Biochemist: Our target is a bacterial RiboL-PSP-HEPN domain-containing protein, or possibly one domain of it: MKKDYSERSDLEKIKSNWNKVNGLYERKEWSTVILRASTSVELSANLVIRNELQNNKNNDSDFVSHLLIWANGIRGKFDKLLIPIFKGSDFEKELKKLNTKAQNINQERNSIAHSGQFKEKSTAEKIIKESQLIIETLIKQYHKDFELKKILEK

The starting minibinder has 64 residues: MKKRFGKKADEWADKIYDENLPALKKDPEKYEKVKSLYDERKKKEPEYDEKFLFGVMIALYFLN

Backbone model:
């Protein structure tokens, strides 16, 4: 009998990474904020994909792990897995709106990782807002009361 | 030659395809849905093996 996916460890990782985003923002580490926020978004996508494929569709966990590698990064996970998984459902429209923001986050992350681009405070703040929206929308599918720490409040 | 992702993943996708295609074909609504997902993905990933892509779409939508 295959084990269902347990999300607890991944939820803890998402919250831990978000706390690090907050610390980096306070230290004015704009580019690193973007990198860490993008990690938090990808972890949230992984959680949803594993819940849907392992718990709802009874896929083998090793197979899903391979799919997560095949659908690499935020862009891959949205395009190749999330959107197809929810195709035809009420959530599909919301996912497509989030996908536009996810692609922007992915683009900003890649420019840092590949070209060493320095990013400004305004870009980091936009990425924080978009990342929080994506993460909360995704996780609330399973945990209606889920909230991340607000970073940009005084 | 068509691209395959990796031996283990390919074997899982092939198994899913072979085991579920007969039942899928008996359900025209679900078949068209999986076919639509496959057609869209094939346009974006033309280099991938067709059985792999179709098997993955079965895994995403049809398996219970």
């Amino acid at each position: 009998m295959k084990k269902d996916y347990s999300e607890r460890s991944d939820l803890e990782k998402i919250k831990s990474n978000w706390n690090k985003v907050n610390g980096l923002y306070e230290r004015k580490e704009w580019s690193t904020v973007i990198l860490r926020a993008s990690t938090s978004v990808e972890l949230s996508a992984n959680l949803v994909i594993r819940n849907e494929l392992q718990n709802n569709k009874n896929n083998d966990s090793d197979f899903v792990s391979h799919l997560l590698i095949w659908a690499n990064g935020i862009r891959g996970k949205f395009d190749k897995l999330l959107i197809p998984i929810f195709k035809g459902s009420d959530f599909e429209k919301e996912l497509k709106k989030l996908n536009t923001k996810a692609q922007n986050i992915n683009q900003e992350r890649n420019s840092i990782a590949h070209s060493g681009q320095f990013k400004e405070k305004s870009t980091a703040e936009k990425i924080i807002k978009e990342s929080q929206l994506i993460i909360e929308t995704l996780i609330k599918q399973y945990h209606k009361d889920f909230e991340l720490k607000k970073i940009l409040e005084k | 030659m068509k691209k395959r992702f990796g031996k283990k993943a390919d074997e899982w996708a092939d198994k899913i395809y072979d085991e579920n295609l007969p039942a899928l074909k008996k359900d025209p609504e679900k078949y068209e849905k999986v076919k639509s997902l496959y057609d869209e993905r094939k346009k974006k990933e033309p280099e991938y093996d067709e059985k792999f892509l179709f098997g993955v779409m079965i895994a995403l939508y049809f398996l219970n």

What is the site like?

Structural biologist: The target offers hydrophobic helical residues, including L53, F63, L67, W70, L81, P84 and I85. Around them lie its H66, D79 and K80, a loop from K57 to D60, and K87. All three binder helices make contact. Every structure and outcome here is computed rather than measured, by comparing predicted interfaces. Our template is the best design so far.

Biochemist: Is a binder with F5Q, E40Q and R41Q expected to keep, gain or lose binding?

Structural biologist: Likely to lose it heavily, with no reliable pose. In the template, loop residue F5 rests on the target's H66, I69 and W70, while E40 and R41 in helix 2 form salt bridges with its K87 and D79. Glutamine offers neither ring nor charge, but the three effects can't be separated.

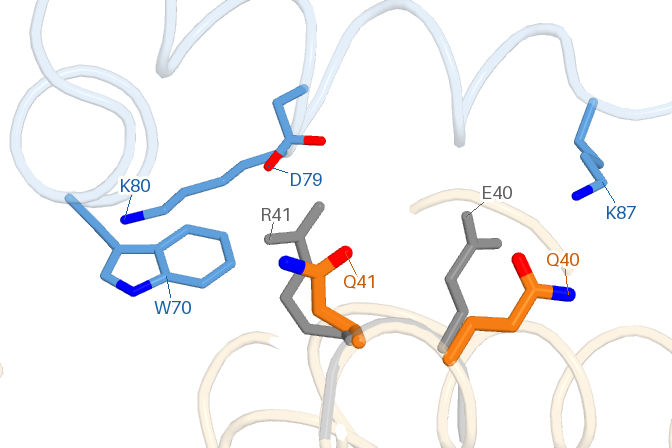
R41Q and E40Q overlaid on the template's pose near target W70, D79, K80 and K87, with old side chains gray, new ones orange and target residues blue. Throughout, dashed lines are the polar contacts of just the one model drawn; the description keeps to bonds found in a majority of the models.

Biochemist: What happens with R41G alone?

Structural biologist: Predicted binding falls sharply. Arginine lies against the target's W70 and K80 and grips D79 through both side chain and backbone. Glycine does none of this and may destabilize the helix. Binder K44 also loses its bridge to D79.

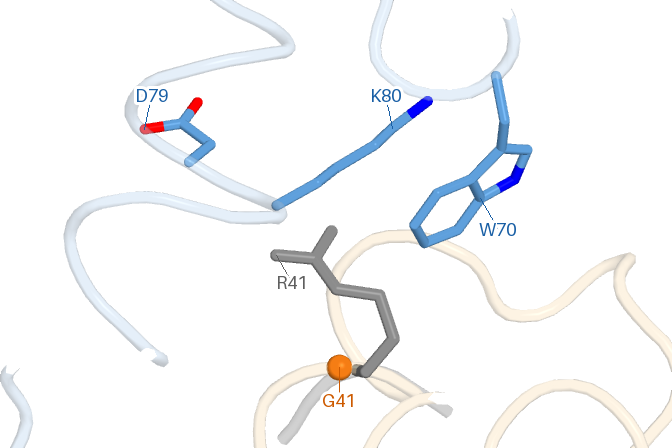
R41G near target W70, D79 and K80.

Biochemist: Do A9V and A13G raise binding?

Structural biologist: No, they are predicted to lower it. These helix 1 positions still touch the target's H66 and graze its F63, respectively. Valine and glycine both suit helices less than alanine, which may be the cost.

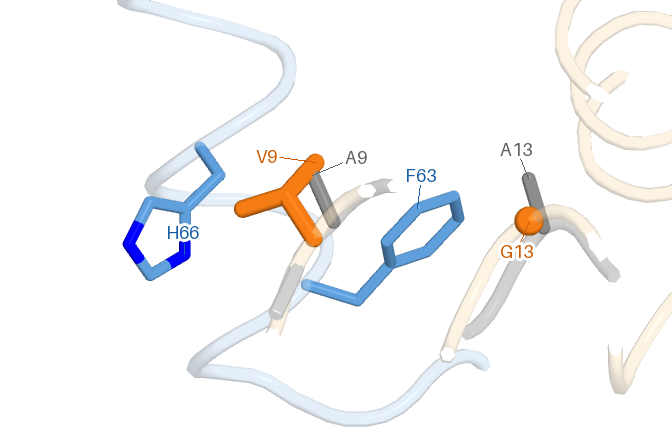
A9V and A13G near target F63 and H66.

Biochemist: Would W12K bind any differently?

Structural biologist: Yes, more strongly in the prediction. Tryptophan in helix 1 leans on the target's D60 and F63. Lysine keeps the F63 contact and adds a salt bridge to D60, so a positive tip seems to suit that acidic neighbor better. This becomes the template.

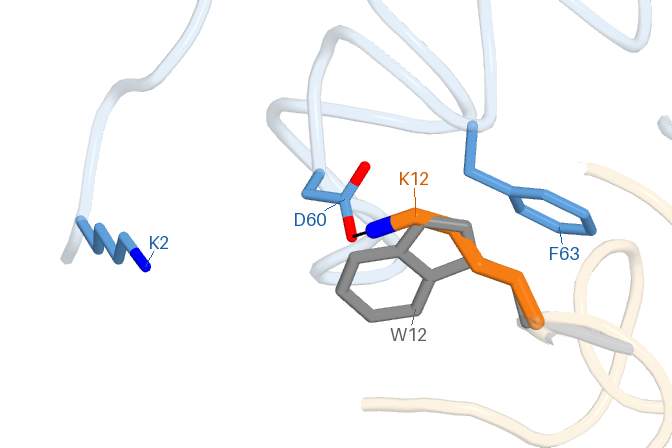
W12K near target K2, D60 and F63.

Biochemist: And K8L: tighter, looser or the same?

Structural biologist: About the same, as modelled. Lysine in helix 1 only brushes the target's H66. Leucine settles against it, apparently to little benefit, so K8 stays.

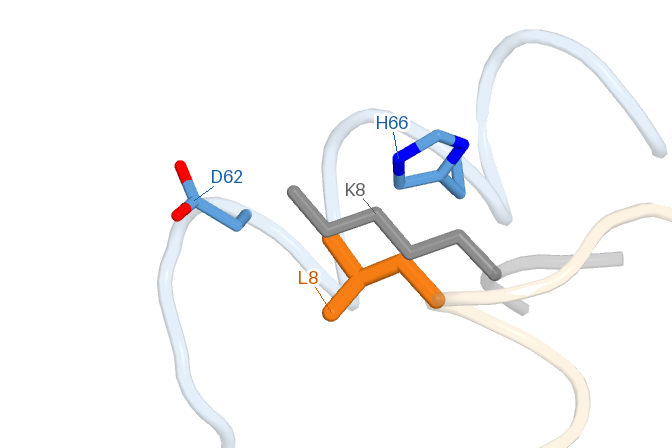
K8L near target D62 and H66.

Biochemist: Will Y61Q with F62Y bind worse?

Structural biologist: No, it is predicted to bind better. In helix 3, Q61 keeps tyrosine's backbone hydrogen bond to the target's K57 and adds bonds to the backbone of its P84 and I85, a natural role for an amide. Position 62 has no consistent contact either way. That points toward Q61 without isolating it, and both enter the template.

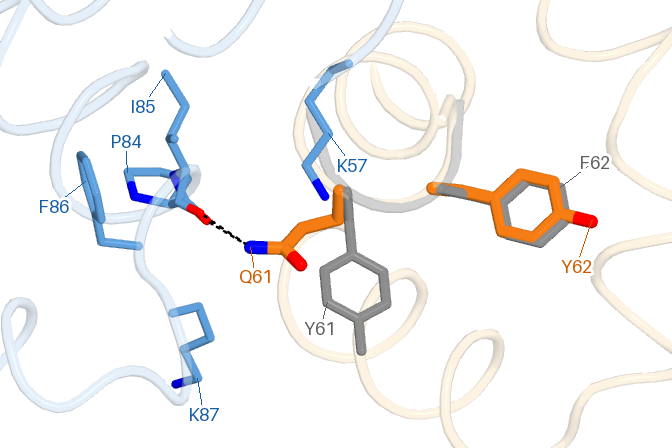
Y61Q and F62Y near target K57, P84, I85, F86 and K87.

Biochemist: What should we expect from I16L, E45R and L63F?

Structural biologist: A large predicted loss. Binder position 16 still meets the target's F63, and binder position 63 its K57. But loop residue 45 trades a salt bridge with target K80 for a nearby like charge, and binder R41 loses its bridge to D79. Repulsion is a plausible cause, though it isn't tested alone.

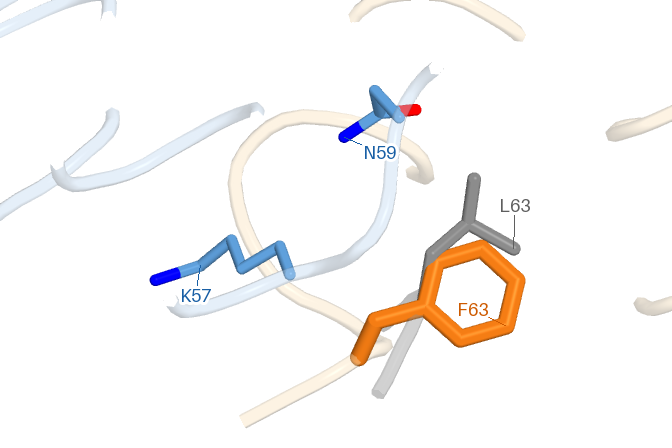
L63F near target K57 and N59.

Biochemist: What happens if we introduce K44Y and L60W?

Structural biologist: Modelled binding drops steeply, and the pose becomes uncertain. Tyrosine cannot replace the salt bridge from K44 in helix 2 to target D79. L60 in helix 3 nestles among the target's L53, L81 and I85, where tryptophan may be too bulky. Either could be responsible.

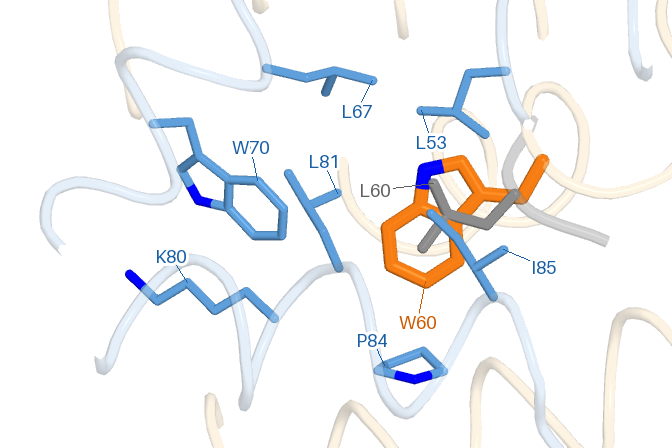
L60W near target L53, L67, W70, K80, L81, P84 and I85.

Biochemist: Do F5M, F52W and A59V increase binding?

Structural biologist: No, the prediction is weaker. M5 keeps phenylalanine's partners, and position 52 in helix 3 still meets the target's W70. Further along that helix, V59 contacts target F63 but gives up alanine's backbone hydrogen bond to target N59.

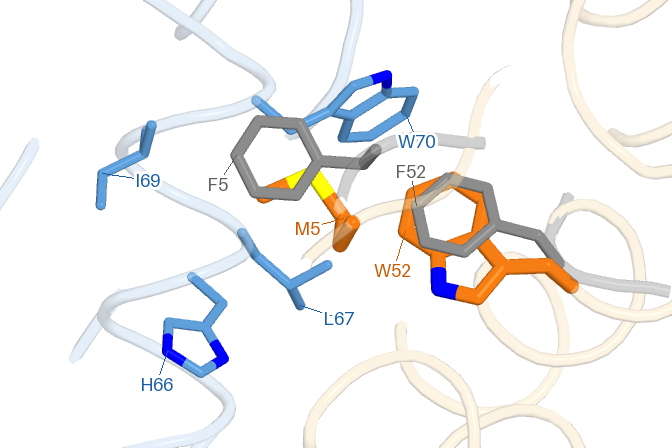
F5M and F52W near target H66, L67, I69 and W70.

Biochemist: Would A59V by itself differ from the template?

Structural biologist: Yes, it is expected to bind more weakly, so it could explain the previous result. The same exchange occurs, and binder Q61 loses its backbone bond to target K57 in both variants. A branched side chain probably nudges this stretch away from the target's loop.

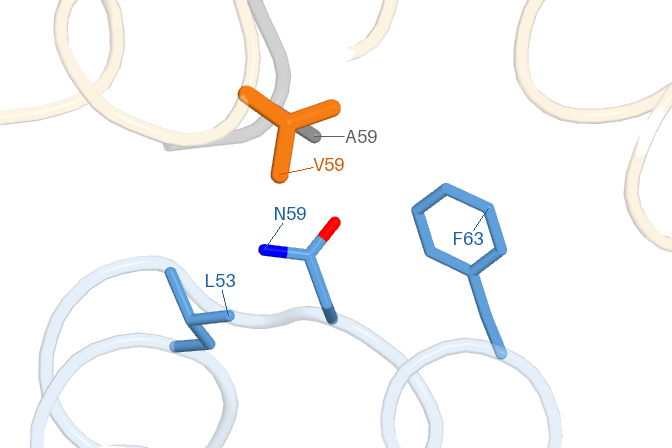
A59V near target L53, N59 and F63.

Biochemist: Your verdict on L53V with L63D?

Structural biologist: Roughly the same predicted binding. Binder L53 in helix 3 only skims the target's W70, so valine has little to lose. In the terminal loop, D63 swaps packing on target K57 for a hydrogen bond to its N58. Binder N64 gains a backbone bond while Q61 loses two hydrogen bonds, perhaps evening things out. The template stays.

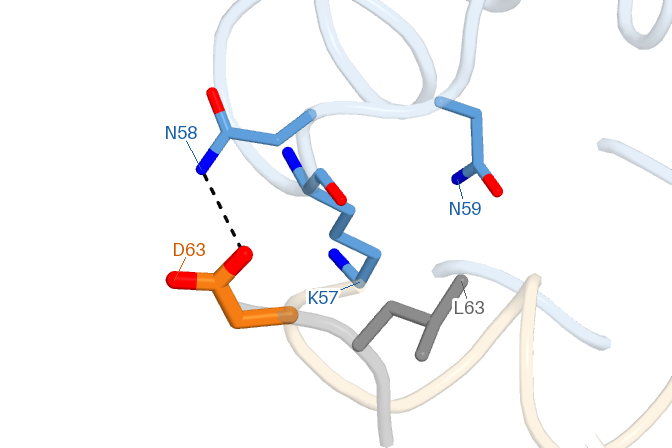
L63D near target K57, N58 and N59.

Biochemist: Is L37F with L60K going to bind worse?

Structural biologist: Yes, far worse by prediction, with no dependable pose. L37 in helix 2 normally rests on the target's P84 and K87. Phenylalanine adds bulk there, but I suspect the lysine more, since it brings charge to leucine's hydrophobic pocket.

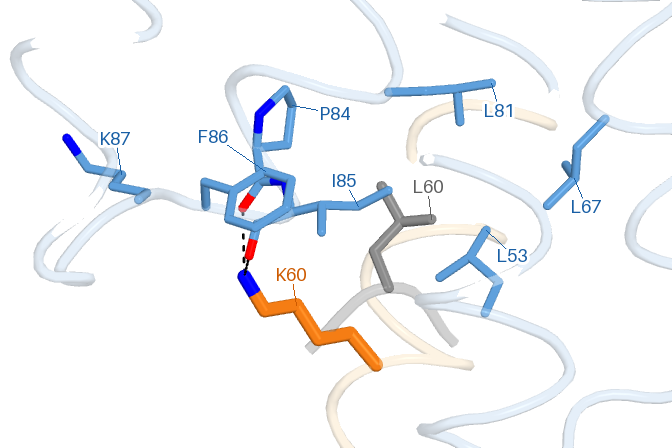
L60K near target L53, L67, L81, P84, I85, F86 and K87.

Biochemist: Would R41K, L53R and L60E keep, gain or lose binding?

Structural biologist: Likely to lose a great deal, again without a trustworthy pose. Lysine retains the charge facing target D79 but has fewer hydrogen-bond donors than arginine. Binder position 53 becomes charged near target W70, and glutamate would be costly to bury in L60's pocket. Their shares are unknown.

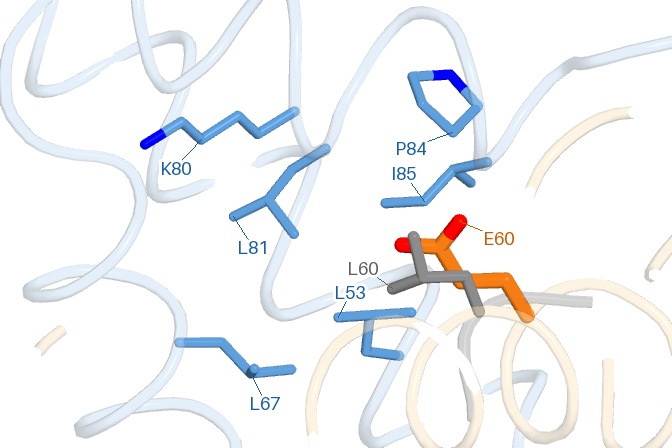
L60E overlaid on the template's pose near target L53, L67, K80, L81, P84 and I85.

Biochemist: What do R41E and L63Q do?

Structural biologist: Predicted binding decreases. Binder Q63 keeps the contact with target K57. E41 still lies against the target's W70 and K80, but the bonds to D79 vanish, including the one from binder K44. The retained packing may be why this costs less than glycine did, despite the reversed charge.

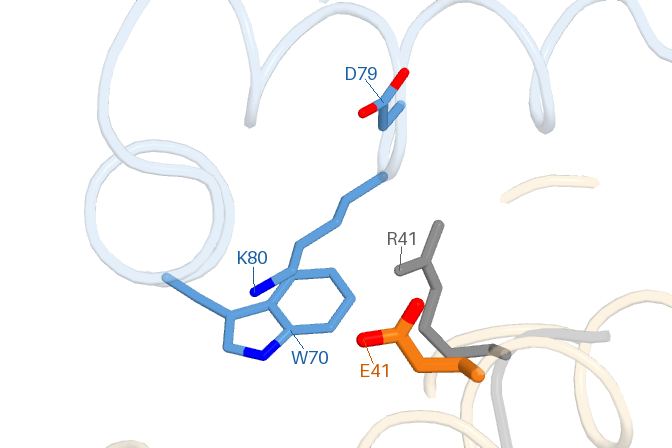
R41E near target W70, D79 and K80.

Biochemist: Do L37W and F52L raise binding?

Structural biologist: No, they lower it in the model. W37 adds the target's I83 to leucine's P84 and K87 contacts, but L52 no longer holds the target's W70, and binder L60 slips off I85. Either the lost ring or the added bulk could unsettle the fit.

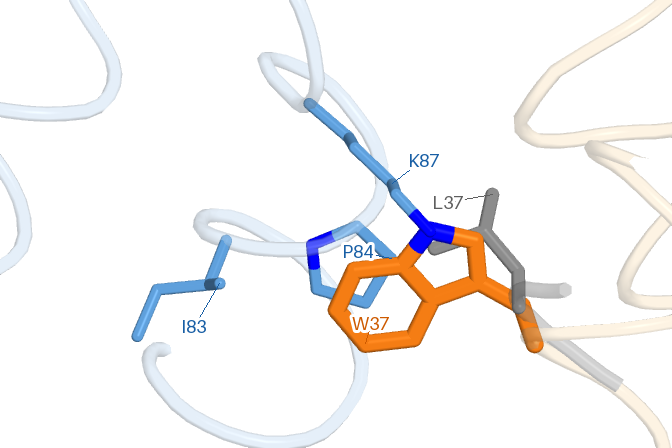
L37W near target I83, P84 and K87.

Biochemist: Would A9L with E40D bind any differently?

Structural biologist: Essentially no differently, as computed. L9 extends alanine's H66 contact to the target's F63, L67 and W70, while binder F5 loses H66. Position 40 hardly reaches target K87 with either acid. Broader contact brings no clear gain here, and neither mutation is kept.

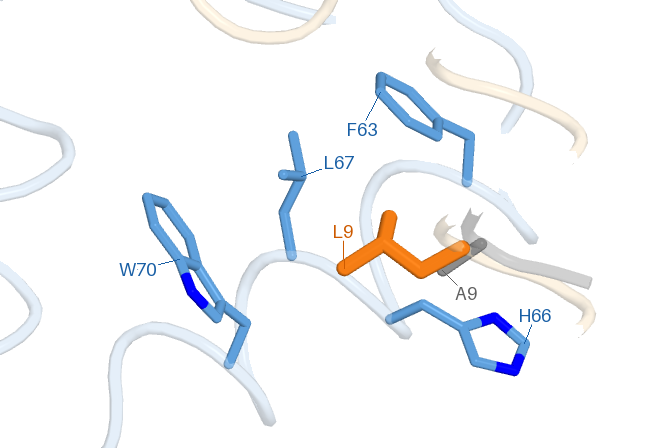
A9L near target F63, H66, L67 and W70.

Biochemist: A9F, D10E and L37T: tighter, looser or the same?

Structural biologist: Predicted to be tighter. F9 reaches the same four target residues as leucine did, and its ring may fit that largely aromatic patch better. T37 keeps the contact with target P84 and hydrogen-bonds to its K87. Position 10 in helix 1 makes no lasting contact before or after. No single mutation can take the credit, and all three join the template.

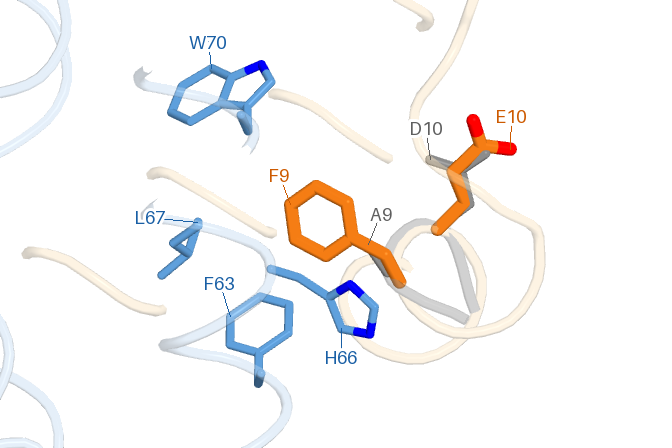
A9F and D10E near target F63, H66, L67 and W70.

Biochemist: Does L60R bind worse?

Structural biologist: Yes, much worse in the prediction, and no convincing pose emerges. This isolates position 60, where a long, charged side chain replaces leucine against the target's L53, L81 and I85. Alongside the tryptophan, lysine and glutamate variants, it suggests a pocket that needs a moderately sized hydrophobic residue.

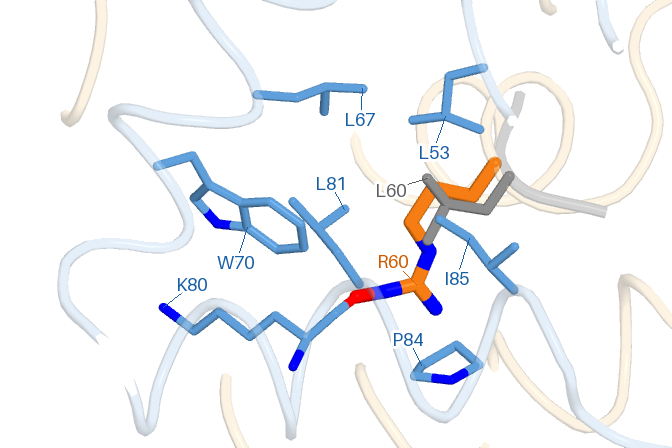
L60R near target L53, L67, W70, K80, L81, P84 and I85.

Biochemist: Which design is best overall?

Structural biologist: The one carrying A9F, D10E, W12K, L37T, Y61Q and F62Y. Its modelled interface is confident, and it is predicted to bind far better than the start.

Its sequence is: MKKRFGKKFEEKADKIYDENLPALKKDPEKYEKVKSTYDERKKKEPEYDEKFLFGVMIALQYLN

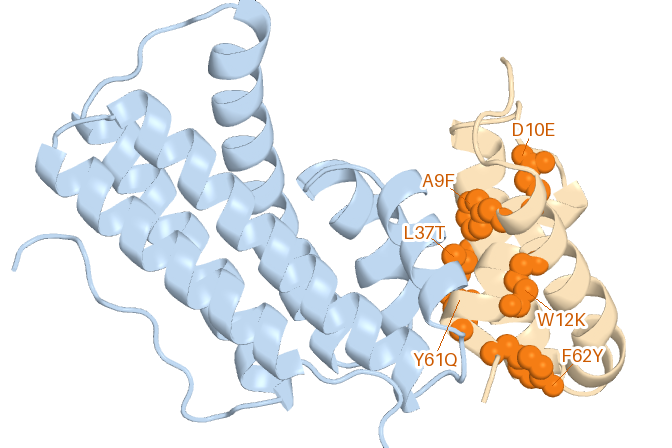
The final complex, with the target pale blue, the binder pale orange and the changed side chains as orange spheres.

Biochemist: So what does this target want from a binder?

Structural biologist: The predictions favor a hydrophobic center with matched charges around it. Binder L60 fills the pocket formed by the target's L53, L81 and I85, while binder F5, F9, I16, Y48 and V56 cover the patch around its F63, L67 and W70. Arginine at 41 and lysine at 44 face target D79, lysine at 12 faces D60, and glutamates at 45 and 40 face K80 and K87.

They also favor a small alanine at 59, preserving the backbone bond to target N59. Glutamine at 61 and threonine at 37 supply hydrogen bonds, though they, like F9, are supported only in combination with other mutations. The predictions argue against charge or great bulk at 60, giving up R41, branching at 59 and, more tentatively, a positive charge at 45.